Engineer: The target is a cytochrome c domain-containing protein, with this sequence: MKKAIVLFLFLFIACGSQETVELTTGKEIYTARCSACHQEDFSGRVGPSLKTTSVLNKPDSYWLQTILKGKGSMPAVRITEEQAQIVIDYIRESN

The starting design is a 64-residue minibinder: SRRHVRAVERLIEAGELRAAARAVRRSLHRAARRGDRRFERALLELADELKRRMPPDEFDEIFQ

In silico complex, binder last:
């Protein structure tokens, strides 16, 4: 009895799902990940307004850390660093 | 989760508005980690009510 074969085949068929919505523009990322707490018009809700000079003048490192790691009551946002930079630029350009 | 939403609602009914706001804050972190958008929406509606009922400086102390 020499053949102990473990059944191990998984169908991790790459290719076969295409329903993923990409978040590639600053507006798409903001609407999907930020507007619930900051409003679509950046005016604030549970989260603070993003239209104030004190917020807009924060350096990129502050924005990236706040978005990617969270801060205080703001949870970490589950996006890539590249997406975070795109949304930061969008917020600044819009205000 | 329903249990957490009901717990916050009970605190609000009891007039424990600061405790309710802290519970909402903790639960928002939990909802975000799980990607639970239904839970997040319910919590944000409770936060809107707390914002209306609390002195603004108390609300901001907890949420900002």
């Amino acid at each position: 009895m020499k053949k102990a074969i473990v059944l191990f085949l998984f169908l991790f068929i790459a290719c076969g799902s295409q329903e993923t919505v990409e978040l590639t523009t600053g507006k798409e990322i903001y609407t999907a990940r930020c507007s619930a707490c900051h409003q679509e018009d950046f005016s604030g809700r549970v989260g603070p307004s993003l239209k104030t000079t004190s917020v807009l003048n924060k350096p990129d490192s502050y924005w990236l850390q706040t978005i990617l790691k969270g801060k205080g009551s703001m949870p970490a946002v589950r996006i890539t660093e590249e997406q975070a930079q795109i949304v930061i630029d969008y917020i600044r350009e819009s205000n | 989760s329903r249990r957490h939403v009901r717990a916050v609602e009970r605190l609000i009914e009891a007039g424990e508005l600061r405790a309710a706001a802290r519970a909402v804050r903790r639960s928002l972190h939990r909802a975000a980690r799980r990607g639970d958008r239904r839970f997040e929406r319910a919590l944000l509606e409770l936060a809107d009510e707390l914002k209306r009922r609390m002195p603004p400086d108390e609300f901001d102390e907890i949420f900002q």

How does it sit?

Analyst: All structures and binding outcomes here are computed, with no measurement to confirm them. On binder helix 2, R25, H29, A32 and R33 follow the target loop from G72 to R78. On helix 3, L44 rests against target A36 and V46, D48 and K51 hold target R45, and R37 lies near the target's own R33. At the binder's tail, F63 meets target V46 and S73, and Q64 meets P48.

Engineer: Round 1 makes R37Y and F63M. R37 faces the like charge of target R33, while F63, on helix 4, leans on target V46 and hydrogen-bonds through its backbone to S73. What happens?

Analyst: The pair comes out level in the prediction, so the start remains the parent sequence. Y37 only grazes target R33, and M63 keeps the backbone bond but loses V46. Relief from repulsion may offset the lost packing.

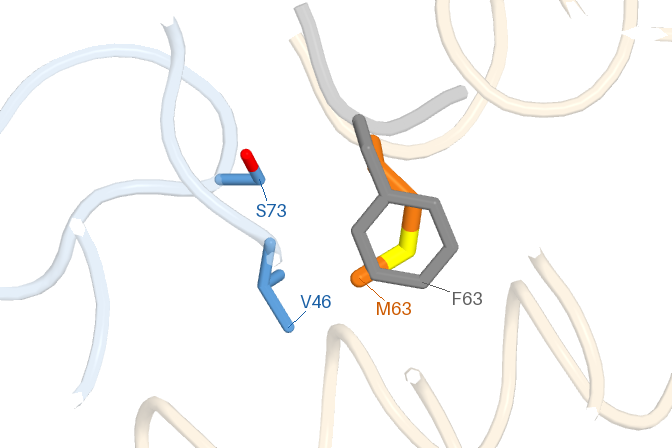
F63M beside target V46 and S73, with the old side chain gray, the new one orange and target residues blue. Dashes in these pictures mark polar contacts in a single prediction; a bond that most other predictions lack is treated as absent in the text.

Engineer: Round 2 is R25T, on helix 2, where the arginine lies against target G72 and S73.

Analyst: It comes out ahead in the prediction and is carried forward. T25 touches just S73. A short, neutral side chain may fit beside this loop at less cost than a long, flexible, charged one.

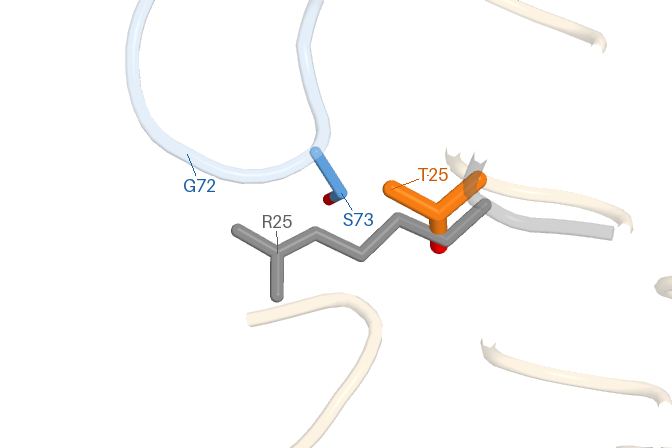
R25T with target G72 and S73.

Engineer: Round 3 is A47G, on helix 3. The alanine's methyl group sits against target V46.

Analyst: The prediction puts glycine ahead, and it joins T25 in the parent sequence. G47 hardly reaches V46, while binder A32 regains a backbone hydrogen bond to target R78 seen in the starting design. Glycine usually costs helix stability, but removing the methyl may let the binder settle better.

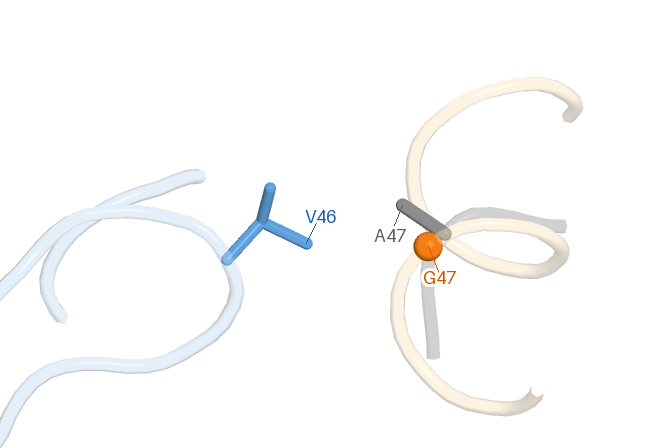
A47G next to target V46.

Engineer: Round 4 pairs R34E on helix 2 with I62T on helix 4. R34 only brushes target R78, as I62 does target S73.

Analyst: That falls far behind in the prediction and is dropped. No reliable bound arrangement emerges. Such faint contacts don't explain the loss, and this round cannot separate the two changes.

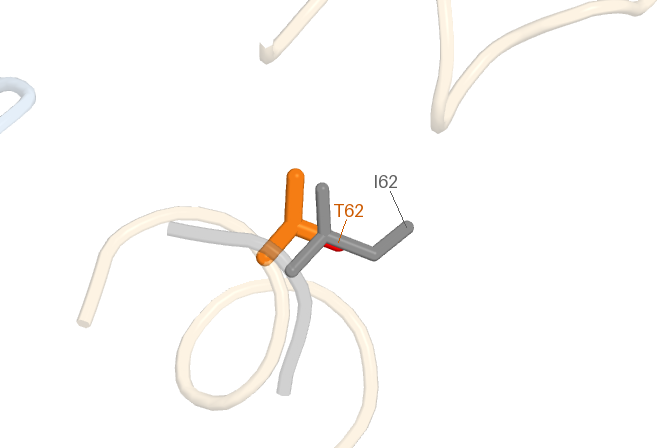
I62T, with no target residue near enough to draw.

Engineer: Round 5 makes D48L and Q64M. D48 lies against target R45 in a salt bridge, and the backbone of the terminal Q64 now hydrogen-bonds to target S73.

Analyst: This variant comes out far behind the parent sequence in the prediction and cannot be placed on the target with confidence. Leucine cannot pair with arginine's charge, so the missing salt bridge is a plausible cause, though Q64M may contribute.

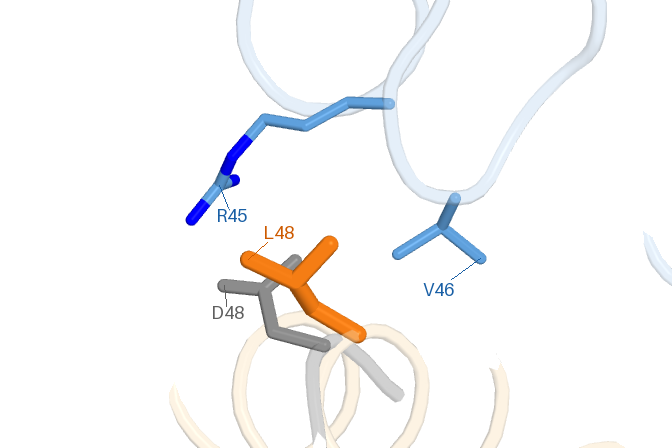
D48L with target R45 and V46.

Engineer: What about L28F in round 6? That helix 2 leucine just reaches target P75.

Analyst: It lands far behind in the prediction, with no dependable placement. The larger, rigid ring may crowd the target near P75 or disturb the packing of the binder's own helices.

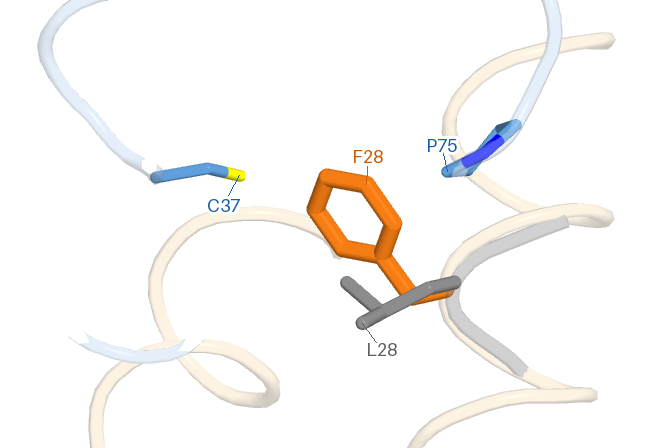
L28F overlaid on the parent sequence's pose, with target C37 and P75.

Engineer: Round 7 is L44V. This helix 3 leucine nestles against target A36, C37 and V46.

Analyst: Valine comes out far behind in the prediction, so leucine stays. V44 touches target R45 and V46 but gives up A36 and C37, and binder A32 loses its bond to target R78. Both side chains are hydrophobic, which suggests that this patch needs leucine's longer reach.

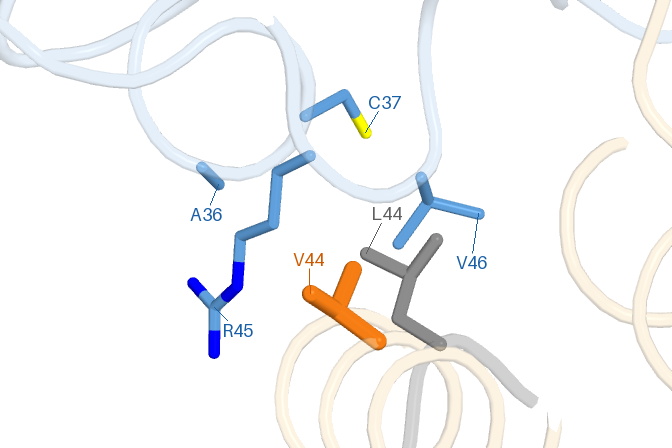
L44V among target A36, C37, R45 and V46.

Engineer: Round 8 combines A32R and K51R. A32 rests on target P75, with its backbone bonded to R78. K51 hydrogen-bonds to the backbone of target R45.

Analyst: The prediction leaves the pair far behind, without a convincing complex. Arginine may be too large for the space alanine fills against P75, but either change could be responsible.

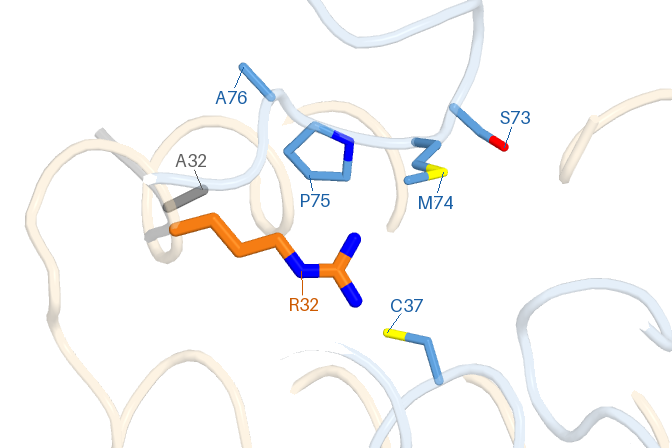
A32R superimposed on the parent sequence's pose, with target C37 and S73 through A76.

Engineer: Round 9 is F63T, at the phenylalanine that covers target V46 and bonds through its backbone to S73.

Analyst: Threonine ends up far behind in the prediction, and its contacts are uncertain. Methionine is tolerated here alongside R37Y, so the position probably needs a sizeable hydrophobic side chain, though not necessarily a ring.

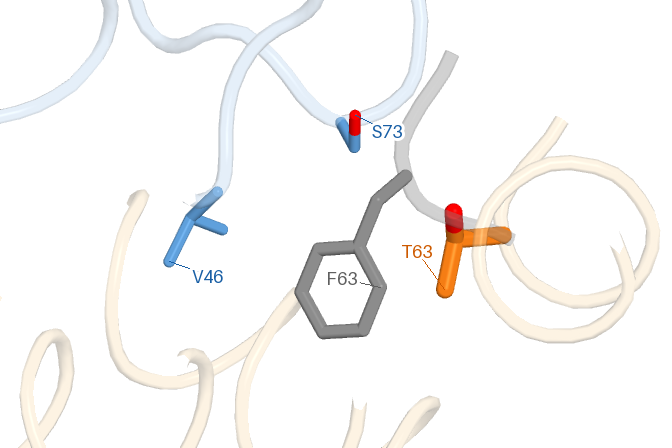
F63T laid over the parent sequence's pose, beside target V46 and S73.

Engineer: Round 10 makes R33Q and F59L in the binder. Its R33 backbone hydrogen-bonds to target R78, and F59, on helix 4, presses against target V46.

Analyst: Together they come out far behind in the prediction, with no trustworthy binding position. Glutamine could still make a backbone bond, so reduced packing around V46 is a reasonable suspect, but neither change is tested alone.

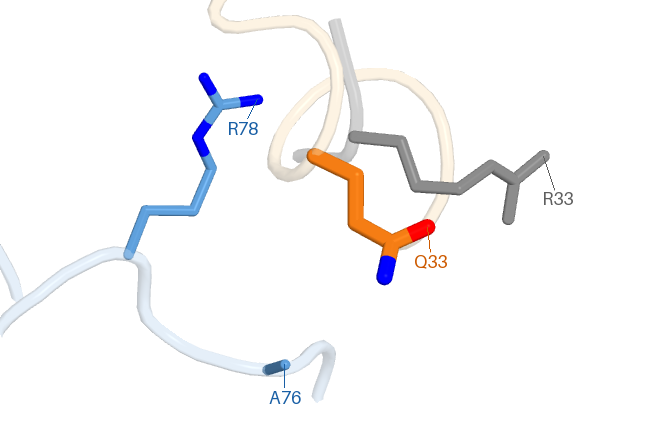
R33Q overlaid on the parent sequence's pose, with target A76 and R78.

Engineer: Round 11 takes I62T by itself. The isoleucine makes only glancing contact with target S73.

Analyst: It too is far behind in the prediction and has no reliable placement. This change alone could therefore account for round 4. The target contact doesn't explain it; perhaps isoleucine helps hold helix 4 against the rest of the binder.

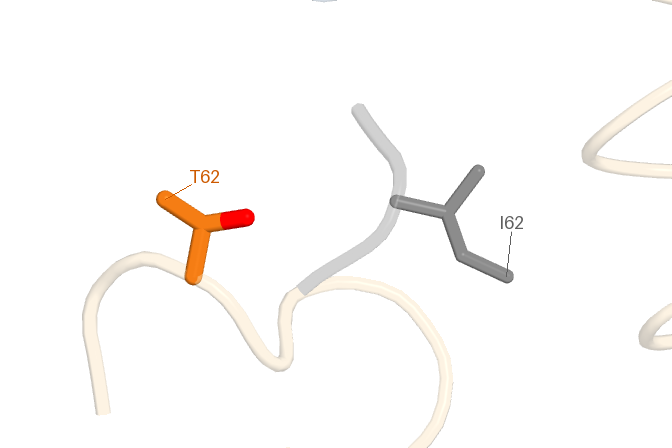
I62T on the parent sequence's pose, with no target residue within drawing distance.

Engineer: Round 12 is K51R alone, at the helix 3 lysine that bonds to the backbone of target R45.

Analyst: Arginine comes out behind in the prediction, so lysine stays. R51 makes the same bond, leaving the difference unexplained by the contacts. The setback is smaller than in round 8, which suggests that A32R adds harm there.

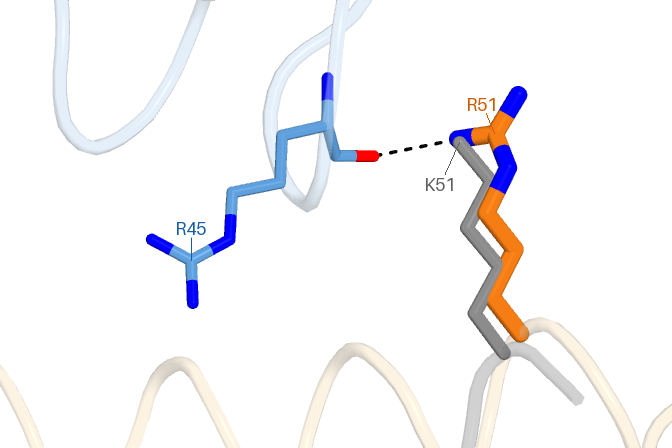
K51R beside target R45.

Engineer: Round 13 brings H29R and Q64S. H29 hydrogen-bonds to the backbone of target G72 and lies against P75, while Q64 has its backbone bond to target S73.

Analyst: The prediction places this pair behind, and it is set aside. R29 merely skims target G72, S73 and P75, and binder A32 loses its bond to R78. S64 keeps the S73 bond and adds one between the two backbones. That gain may be too little to replace histidine's fit against the loop.

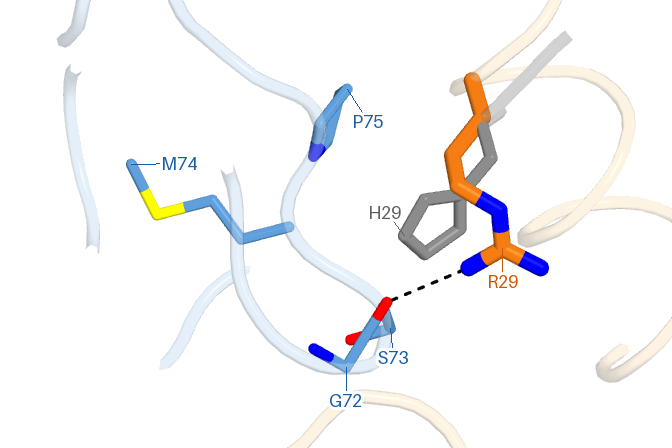
H29R with target G72, S73, M74 and P75.

Engineer: Round 14 makes R34L and Q64Y. R34 is in marginal contact with target R78, and Q64 bonds through its backbone to target S73.

Analyst: This comes out ahead in the prediction, and both changes enter the parent sequence. Y64 hydrogen-bonds to the backbone of target R45 and lies across G47 and P48. L34 has no consistent target contact, and binder A32 loses its bond to target R78. Tyrosine's flat ring and hydroxyl plausibly suit this glycine-proline stretch, but leucine might also help by stabilizing helix 2, so the credit stays with the pair.

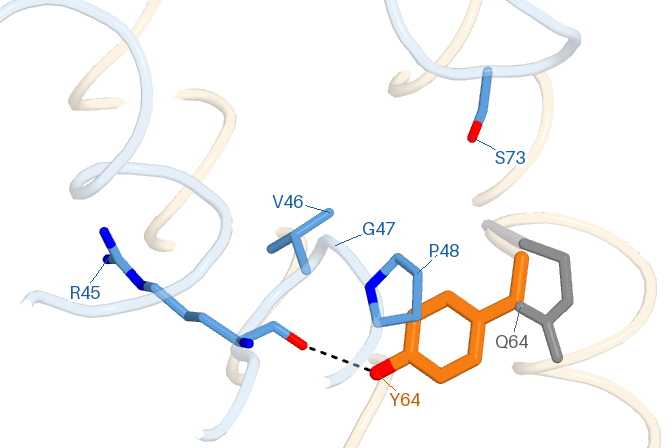
Q64Y with target R45, V46, G47, P48 and S73.

Engineer: Round 15 is E40Q, on helix 3, where the glutamate scarcely reaches target A36.

Analyst: The two are about even in the prediction, so E40 stays. Q40 brushes target A36 and C37, and the backbones of binder A32 and R33 regain bonds to target R78. Those bonds apparently don't decide the outcome, and the charge at position 40 seems dispensable.

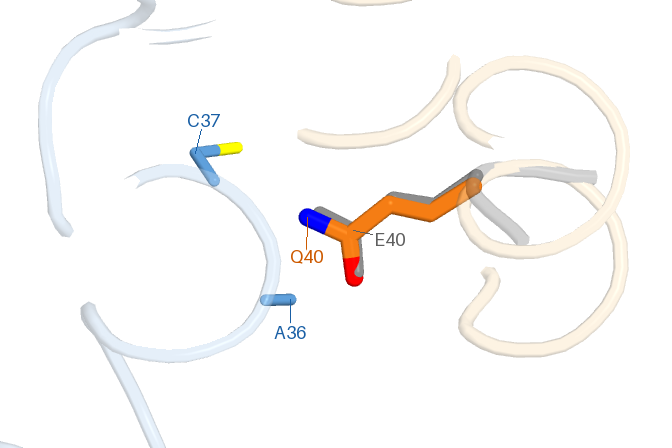
E40Q near target A36 and C37.

Engineer: Round 16 combines L28F and H29W. L28 lightly touches target V46 and P75, and H29 bonds to the target's G72 backbone while resting on P75.

Analyst: They come out far behind in the prediction, with no clear bound arrangement. Two larger rings may overcrowd this face of helix 2, but L28F does similar damage alone, so tryptophan's own effect is unknown.

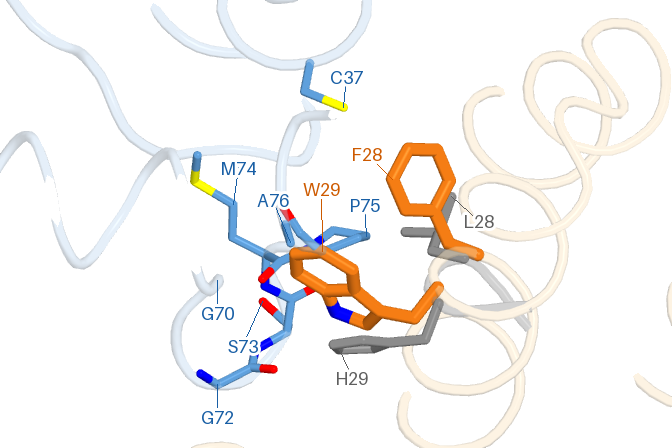
H29W and L28F overlaid on the parent sequence's pose, with target residues including C37, G72 and P75.

Engineer: Which design is best overall?

Analyst: The one from round 14, carrying R25T, R34L, A47G and Q64Y. It comes out far ahead of the start in the prediction, and its interface is modelled with confidence. Its sequence is: SRRHVRAVERLIEAGELRAAARAVTRSLHRAARLGDRRFERALLELGDELKRRMPPDEFDEIFY

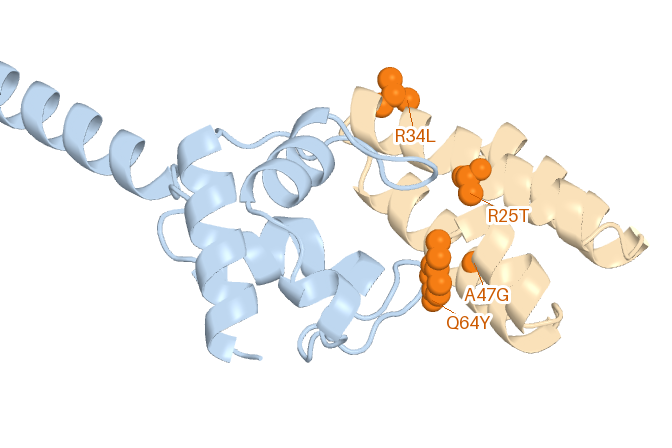
The whole final complex, with the target pale blue, the binder pale orange and side chains that differ from the start as orange spheres.

Engineer: So what does this target want from a binder?

Analyst: The predictions favor hydrophobic cover for target A36, C37 and V46, supplied by leucine at binder position 44 and a large nonpolar side chain at 63, with glycine preferred to alanine at 47. Around target R45, they favor keeping the D48 salt bridge and the K51 hydrogen bond. Tyrosine at 64, introduced together with L34, extends that surface over target G47 and P48. Along the target loop from G72 to P75, they favor compact binder residues: threonine at 25, histidine at 29 and alanine at 32.

They argue against phenylalanine at binder position 28, valine at 44, arginine at 51, and threonine at 62 or 63. Replacing H29, A32, D48 or F59 also looks risky, though that evidence comes only from paired changes. Even L28 and I62, which hardly meet the target, are predicted to be worth keeping.